# Substitutions in a minibinder against a DUF302 domain-containing protein

The target is a DUF302 domain-containing protein.

Target sequence: MTYYNSKTIKAEAIDEVRKLVEAALKDEGFGILTEIDIQATMKKKLDKEYPPYLILGACNPVFADKVLQEEPHIGVLLPCNVIIREIGQKKYEVSAMDPAAAMSAVKNKNIEPLASEVGEMLTRMLSKL

Starting binder sequence: GSLSPLAARLLRRFLPMMERMKEAIRELRRSGREPAARIVLAQAKMLGRHYYDLLSDAFRESPAARREFFEAFAAAAGMSVEEARRIFENQ

Folding the sequences together gives this model.
């Protein structure tokens, strides 16, 4: 069982892909809350060359509220991460977490419908790229 | 002075992120969701430390970048700029 779904797209730079991802997330009610630049971090911390790689913490506040009410500890699995990474020349992979896989560790039946809805939203987001 | 491309990129990611986290905290508090607001606040503080550690060398050469950093962090964390500076530079 894979814990993510992906889409490959052609682009000139990672920030072009980031703009497309942000727009597609917005259409599904998600905003980007947090952002980690892996390339910059690894260069600064370890002096290692990484290809462009962003970790974006996507949040839909309506669904975040619902899951936190049902399972307060779910915060250890939030936000829903979407990553962008260069996988070849002018070739980028966008991957979104699969909430069904993440929820496999959560023993709370009330979460399953919410996870399914988020999974469908993220799948639709990927399809729009 | 001017920022290196690496430092400029880090700041370009940090500043809008702090603004969005500030707005998220405000919205959660307005909606009566204080536990969720405290989680986002904790994340903002952790990310502030992370980005400060990445940018601190650049701040010695760019007072403008240092000022922008502390203003954005302080606004998101709900503290004064002076308190923010003490957290990172008097530790």
């Amino acid at each position: 069982m894979t814990y993510y779904n992906s889409k490959t797209i052609k682009a000139e730079a990672i920030d072009e892909v980031r703009k497309l991802v942000e727009a597609a997330l917005k259409d599904e009610g998600f905003g980007i809350l947090t952002e980690i630049d892996i390339q910059a971090t690894m260069k600064k911390k370890l002096d290692k060359e990484y290809p462009p790689y962003l970790i974006l913490g996507a949040c839909n506040p309506v669904f975040a509220d619902k899951v936190l009410q049902e399972e307060p500890h779910i915060g250890v699995l939030l936000p829903c991460n979407v990553i962008i990474r260069e996988i070849g020349q002018k070739k980028y992979e966008v991957s979104a977490m699969d909430p069904a896989a993440a929820m496999s560790a959560v023993k709370n039946k009330n979460i399953e419908p919410l996870a399914s809805e988020v999974g469908e939203m993220l799948t639709r987001m990927l399809s729009k790229l | 002075g001017s920022l290196s491309p690496l430092a400029a990129r880090l700041l370009r990611r940090f500043l809008p992120m702090m603004e969005r986290m500030k707005e998220a905290i405000r919205e959660l508090r307005r909606s009566g969701r204080e536990p969720a607001a405290r989680i986002v606040l904790a994340q903002a503080k952790m990310l502030g430390r992370h980005y400060y550690d990445l940018l601190s060398d650049a701040f010695r050469e760019s007072p403008a970048a240092r000022r922008e950093f502390f203003e954005a962090f302080a606004a998101a964390a709900g503290m004064s700029v002076e308190e923010a500076r003490r957290i990172f530079e008097n530790q």

All structures and outcomes here are computed predictions, and none has been confirmed by experiment.

## Candidate 1: L54W

The starting binder is the first parent, the design a candidate has to beat. Its L54, on helix 2, rests against target T41, K44 and K45. Variant L54W is predicted to lower affinity.

The candidate cannot be placed on the target with confidence. The broad tryptophan ring may be the wrong shape for a surface formed by a threonine and two lysines. The parent stays.

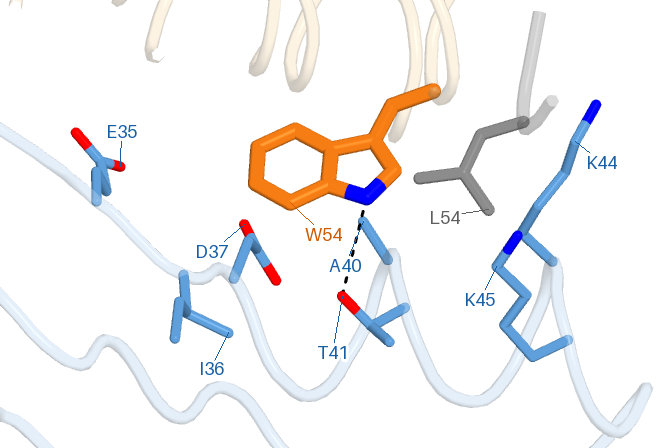
L54W near target T41, K44 and K45, with the old side chain in gray, the new one in orange and target residues in blue. These views use one predicted model apiece and draw its polar contacts as dashes; the text counts only contacts that most of the models share.

## Candidate 2: R13H

Binder R13, on helix 1, forms salt bridges with target D15, E35 and D37, touches target L54 and lies near the like charge of target R18. The binder with R13H is predicted to underperform the parent.

No reliable bound structure emerges. Histidine is shorter and mostly neutral, so it probably cannot engage three acidic groups as arginine does. R13 is kept.

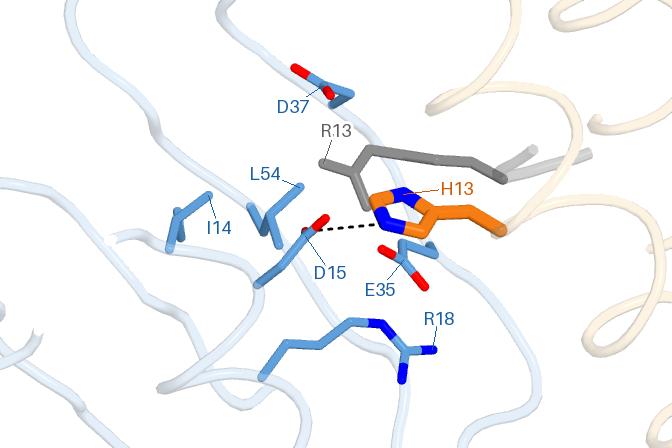
R13H with target D15, R18, E35, D37 and L54.

## Candidate 3: Y52F

Binder Y52, on helix 2, has no consistent contact with the target. In the prediction, Y52F makes for a worse binder.

Only a hydroxyl is removed, yet the binding mode becomes uncertain. The interface contacts do not explain this, and the tyrosine stays.

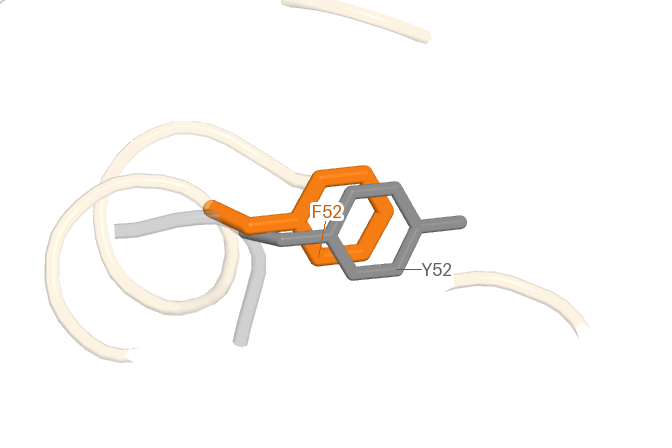
Y52F, with no target residue near enough to be shown.

## Candidate 4: L6M

Here L6M is examined, at a helix 1 leucine that leans on target A40. Predicted binding is diminished by it.

Where the methionine would sit is unresolved. A flexible, unbranched chain may cover the small alanine less snugly than leucine does. The substitution is dropped.

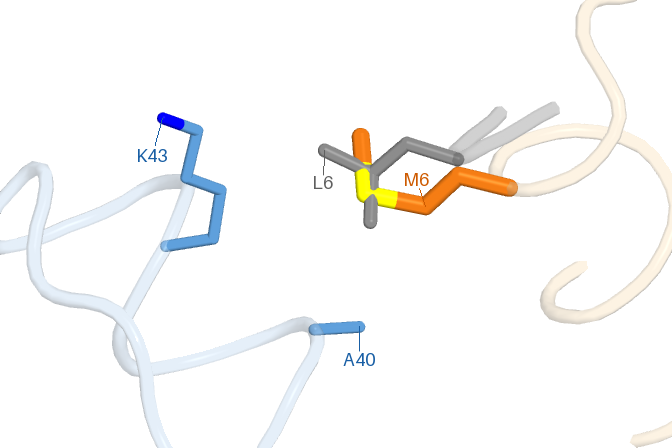
L6M beside target A40 and K43.

## Candidate 5: L54I

L54I puts an isomer in place of the binder leucine that meets target T41, K44 and K45. If it is applied, binding is expected to go down.

As with tryptophan, no dependable complex results. Size and hydrophobicity hardly change, which suggests that leucine's particular shape matters, perhaps along with its greater preference for helices. The parent is unchanged.

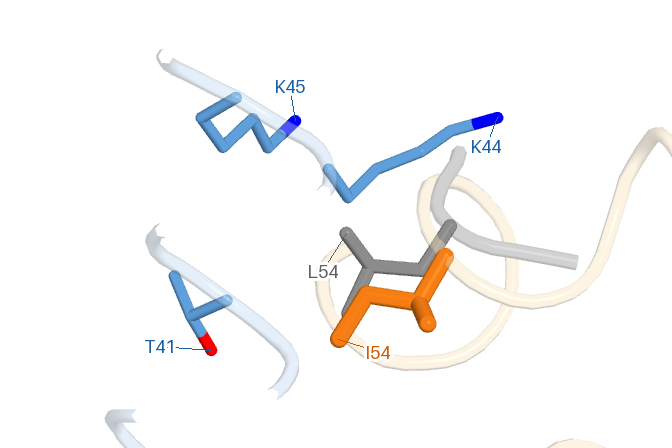
L54I facing target T41, K44 and K45.

## Candidate 6: M21F

Binder M21, on helix 1, lies against L33 and T34 of a target strand. In the modelled complex, the M21F variant binds less favorably than the parent.

The placement is too uncertain to assign new contacts. Methionine can bend to follow the strand, whereas a rigid ring may crowd it. M21 remains.

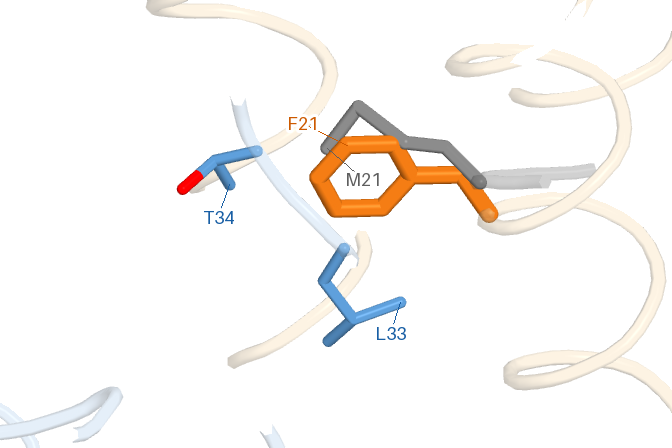
M21F next to target L33 and T34.

## Candidate 7: Q43L

Binder Q43, on helix 2, only grazes target L33, L78 and P79. Variant Q43L is predicted to leave affinity about the same.

Leucine just brushes target L33, T34 and P79, while binder M21 loses its contact with target T34. The added hydrophobic surface probably buries too little to matter, and the substitution is not carried forward.

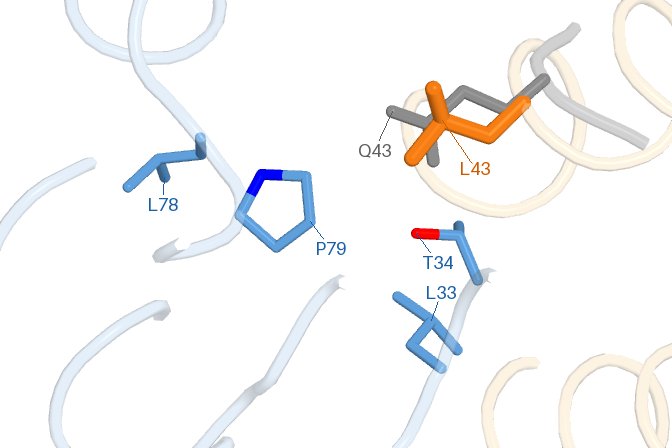
Q43L among target L33, T34, L78 and P79.

## Candidate 8: L54E

L54E introduces a negative charge where the binder leucine touches target T41, K44 and K45. The binder with this substitution is computed to fall short of the parent.

Despite the two nearby lysines, no trustworthy binding mode appears. The site seems to favor a leucine fitted against their hydrocarbon stems over a charge partner for their tips. Leucine stays.

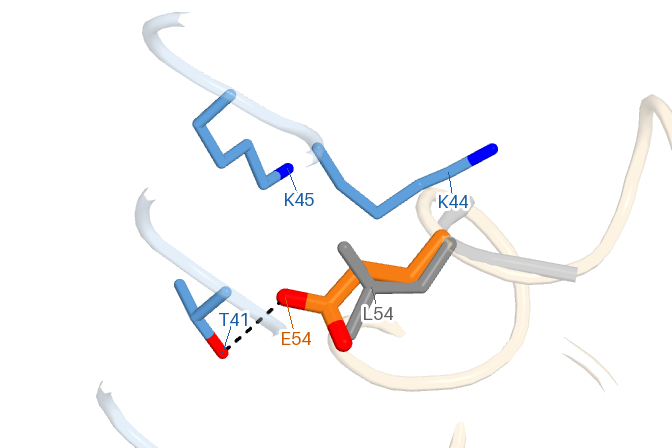
L54E with target T41, K44 and K45.

## Candidate 9: I39F+H50F

Both substitutions fall on binder helix 2, where I39 makes no stable target contact and H50 lies against target T41 and hydrogen-bonds to it. Against the target, I39F+H50F is predicted to make a better binder.

F39 reaches target L68, G75 and L78. F50 gives up the hydrogen bond but covers target I36 as well as T41. Elsewhere, binder A36 now meets target D65, while binder R13 and M21 lose packing against target D37 and T34, respectively. Greater burial of nonpolar surface is the likely benefit, though neither substitution can be credited alone. The pair is carried forward in the new parent.

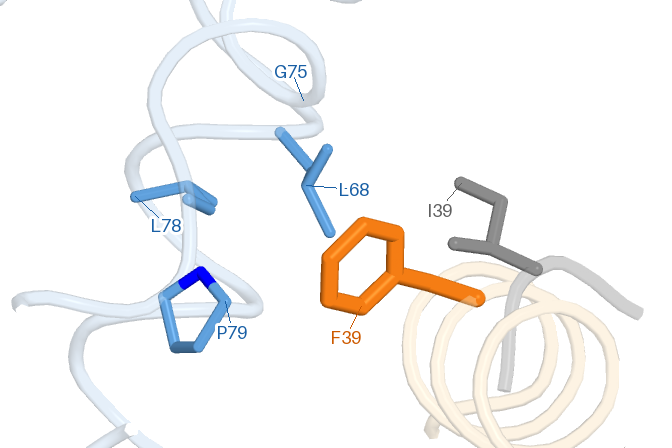
I39F with target L68, G75, L78 and P79.

## Candidate 10: F50E

Here F50E is examined, replacing the newly added ring that covers target I36 and T41. Computed binding is greatly diminished by it.

The candidate has no well-defined position on the target. Glutamate presumably sacrifices the ring's packing and brings a charge up to a nonpolar isoleucine. F50 is retained.

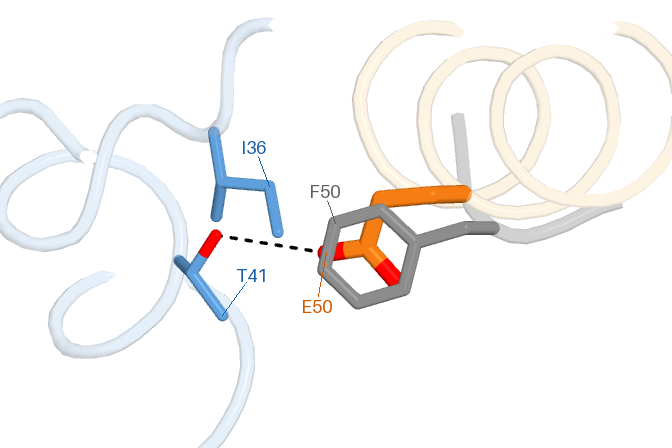
F50E beside target I36 and T41.

## Candidate 11: L10Y

Binder L10, on helix 1, sits against target A40. If L10Y is applied, binding is expected to drop sharply.

No credible complex is obtained. Contact with an alanine implies a close approach between the chains, which may leave no room for tyrosine. The parent keeps L10.

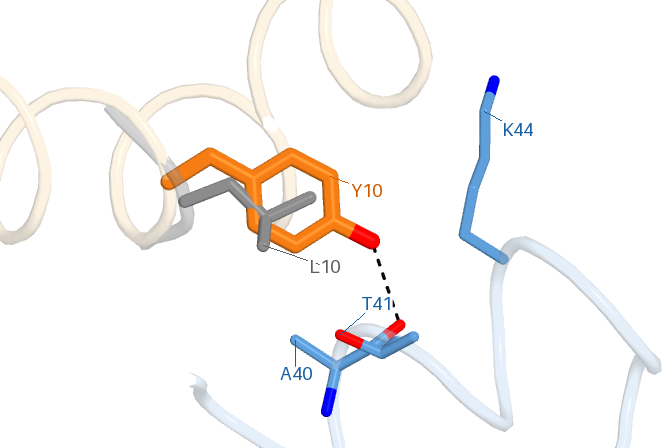
L10Y near target A40, T41 and K44.

## Candidate 12: R20L

Binder R20, on helix 1, lies along target I32, hydrogen-bonds to its backbone and forms a salt bridge with target E35, despite the nearby positive charge of target R18. Modelled with the target, the R20L variant binds far less favorably than the parent.

Its bound arrangement is unresolved. Leucine can supply neither polar interaction, and that loss probably outweighs any relief of charge repulsion. R20 stays.

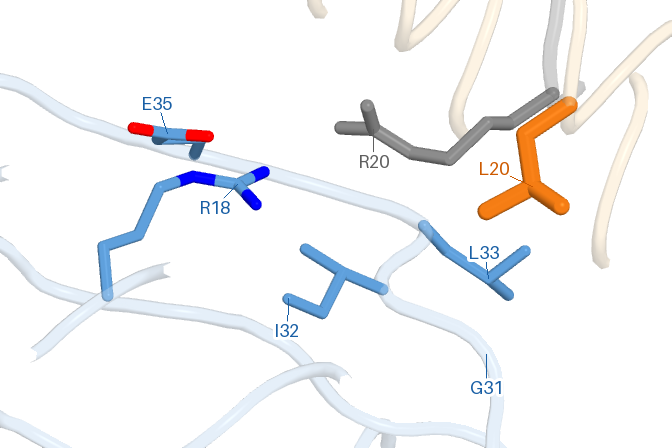
R20L with target R18, I32 and E35.

## Candidate 13: V40L

Binder V40, on helix 2, contacts target L33. Variant V40L is computed to be affinity-lowering.

Leucine still touches target L33, but binder M21 trades its contact with that residue for one with target T34. Valine's compact shape may suit this shared space better, so that a longer side chain disturbs the packing. The substitution is set aside.

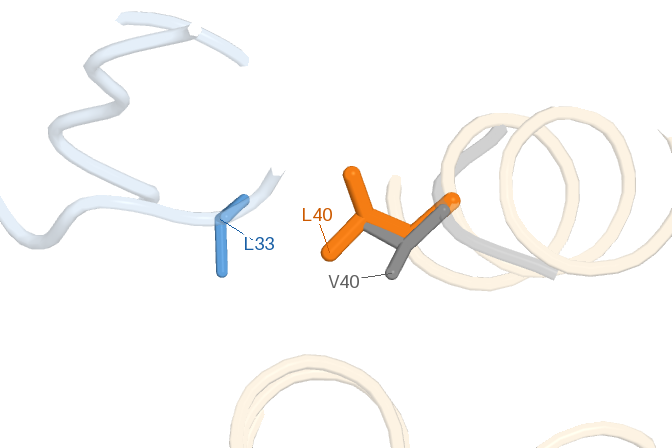
V40L against target L33.

## Candidate 14: A36E

Binder A36, on helix 2, is tucked against target D65. The binder with A36E is predicted to trail the parent by a wide margin.

The chains no longer come together in a reliable way. A larger, negative side chain next to an aspartate probably causes both crowding and repulsion. Alanine is kept.

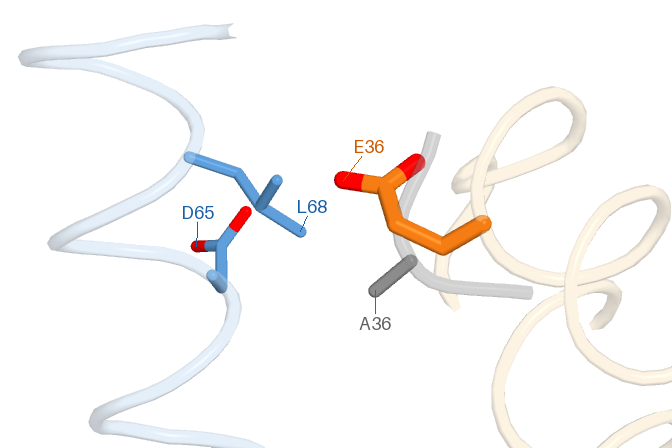
A36E near target D65 and L68.

## Candidate 15: V40N

V40N exchanges the binder valine touching target L33 for a polar residue of similar size. By prediction, it makes for a worse binder.

Asparagine keeps the contact, but an amide is likely a poor partner for leucine. Together with V40L, this suggests that the position favors a side chain both compact and nonpolar. V40 remains.

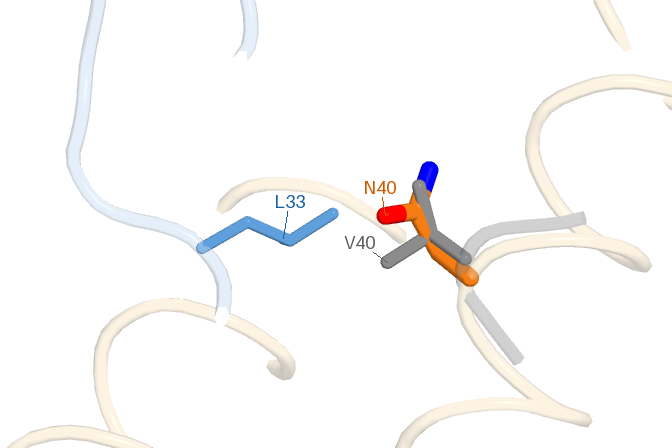
V40N against target L33.

## Candidate 16: M17S

Here M17S is examined, at a helix 1 methionine lying across target T34 and E35. Predicted binding is greatly enhanced by it.

Serine itself only skims target L33, T34 and E35. The added packing comes from its neighbors on the helix: binder L10 against target K44, binder R13 against target D37, and binder M21 against target T34. Methionine may have been propping the helix away from the target, with the smaller residue letting it settle. This candidate becomes the parent.

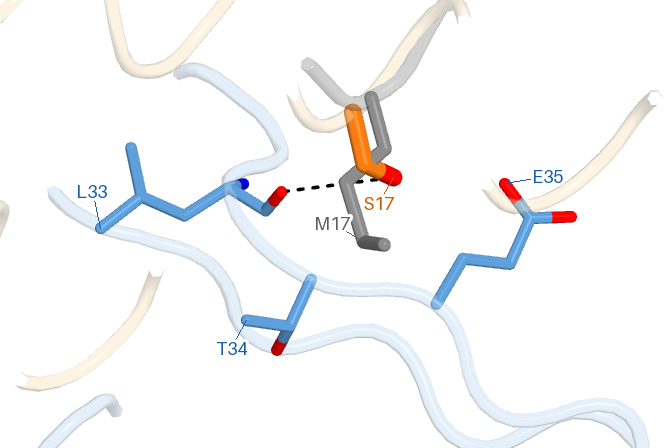
M17S over target L33, T34 and E35.

## Candidate 17: F39A

In the current parent, binder F39 nestles among target L68, G75, L78 and P79. If F39A is applied, predicted binding goes down steeply.

Alanine retains only a glancing contact with target L68, and binder R20 switches its salt bridge from target E35 to E22. The ring appears to be an important hydrophobic anchor, although a comparison with alanine does not establish its share of the gain from I39F+H50F. F39 is kept.

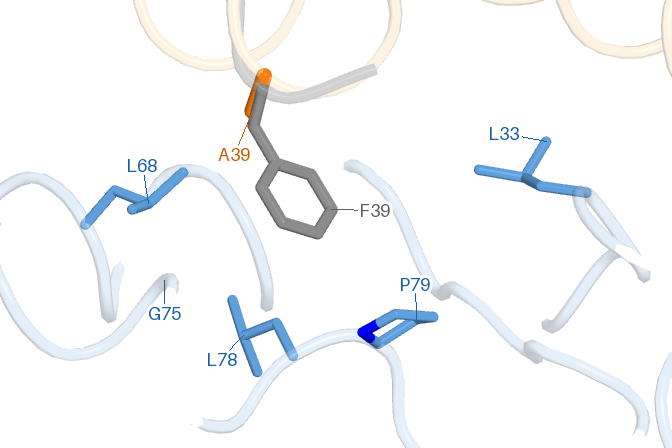
F39A with target L68, G75, L78 and P79.

## Candidate 18: R20Y

R20Y replaces the binder arginine that hydrogen-bonds to the backbone of target I32 and pairs with target E35. In the computed complex, this variant binds much less favorably than the parent.

Tyrosine hydrogen-bonds to the backbone of target G31 instead and rests on G31 and L33. Binder Q43 gains packing with target L33, but binder L6 and M21 lose theirs with target K43 and T34, respectively. As with leucine, the likely cost is the loss of arginine's combined salt bridge and I32 hydrogen bond. The parent stands.

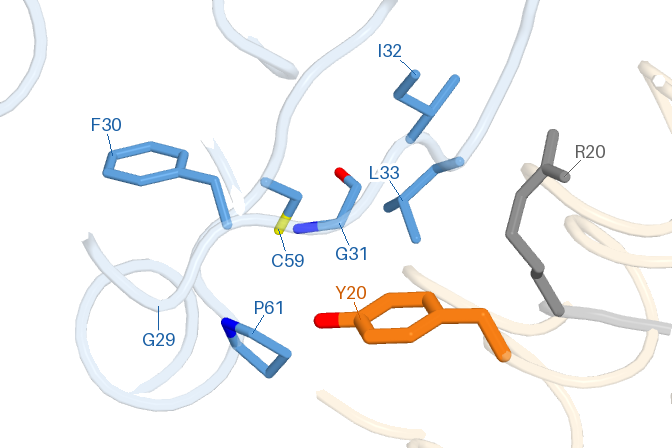
R20Y near target G31, I32 and L33.

## Candidate 19: A7D

Binder A7, on helix 1, makes no lasting contact with the target. Variant A7D is predicted to enhance affinity.

Aspartate forms a salt bridge with target K44, a lysine already flanked by binder L10 and L54. The benefit probably comes from adding a charge partner at an unused position, whereas L54E offered one at the expense of a packing leucine. A7D is carried forward.

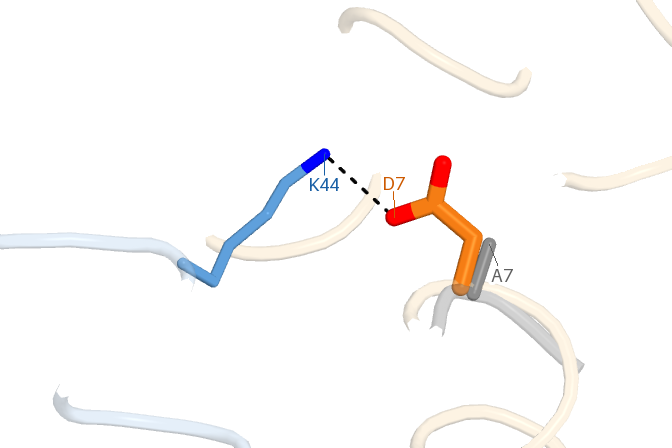
A7D beside target K44.

## The resulting design

The best design of the series carries A7D+M17S+I39F+H50F. It is predicted to bind far better than the starting binder, and its interface is modelled with confidence.

Final binder sequence: GSLSPLDARLLRRFLPSMERMKEAIRELRRSGREPAARFVLAQAKMLGRFYYDLLSDAFRESPAARREFFEAFAAAAGMSVEEARRIFENQ

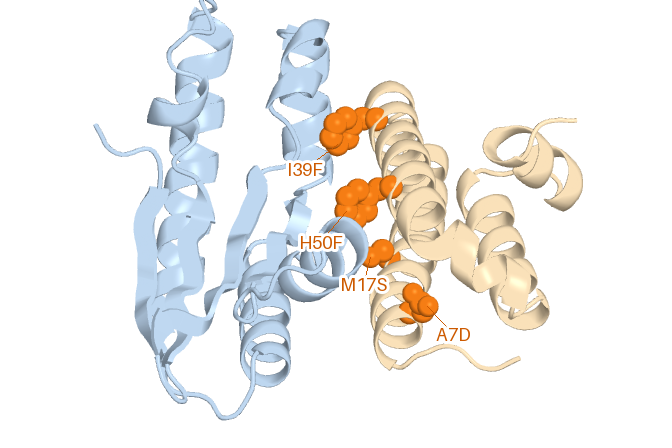
The whole final complex, with the target in pale blue, the binder in pale orange and the side chains of A7D+M17S+I39F+H50F as orange spheres.

## What this target wants from a binder

On binder helix 1, the predictions favor well-placed charges. Arginine at 13 engages target D15, E35 and D37, arginine at 20 links target E35 with the I32 backbone, and aspartate at 7 pairs with target K44. Around them, the preference is for leucines at 6 and 10 over target A40, and a flexible methionine at 21 against target L33 and T34. At 17, a small serine is strongly favored over methionine, apparently because it lets its neighbors make contact.

On binder helix 2, the predictions favor closely fitted nonpolar side chains. Phenylalanine at 39 covers target L68, L78 and P79, and phenylalanine at 50 covers target I36 and T41. Alanine at 36, valine at 40 and leucine at 54 complete this face. Binder R9, L28, R33, L47 and Y51 also contact the target, but their preferences are untested.

The predictions argue against removing the arginine at 13 or 20, shrinking F39, placing aromatic rings at 10, 21 or 54, or putting glutamate at 36, 50 or 54. Even the conservative L6M, V40L, Y52F and L54I lower predicted binding, so chemical similarity is no assurance that a substitution will be tolerated.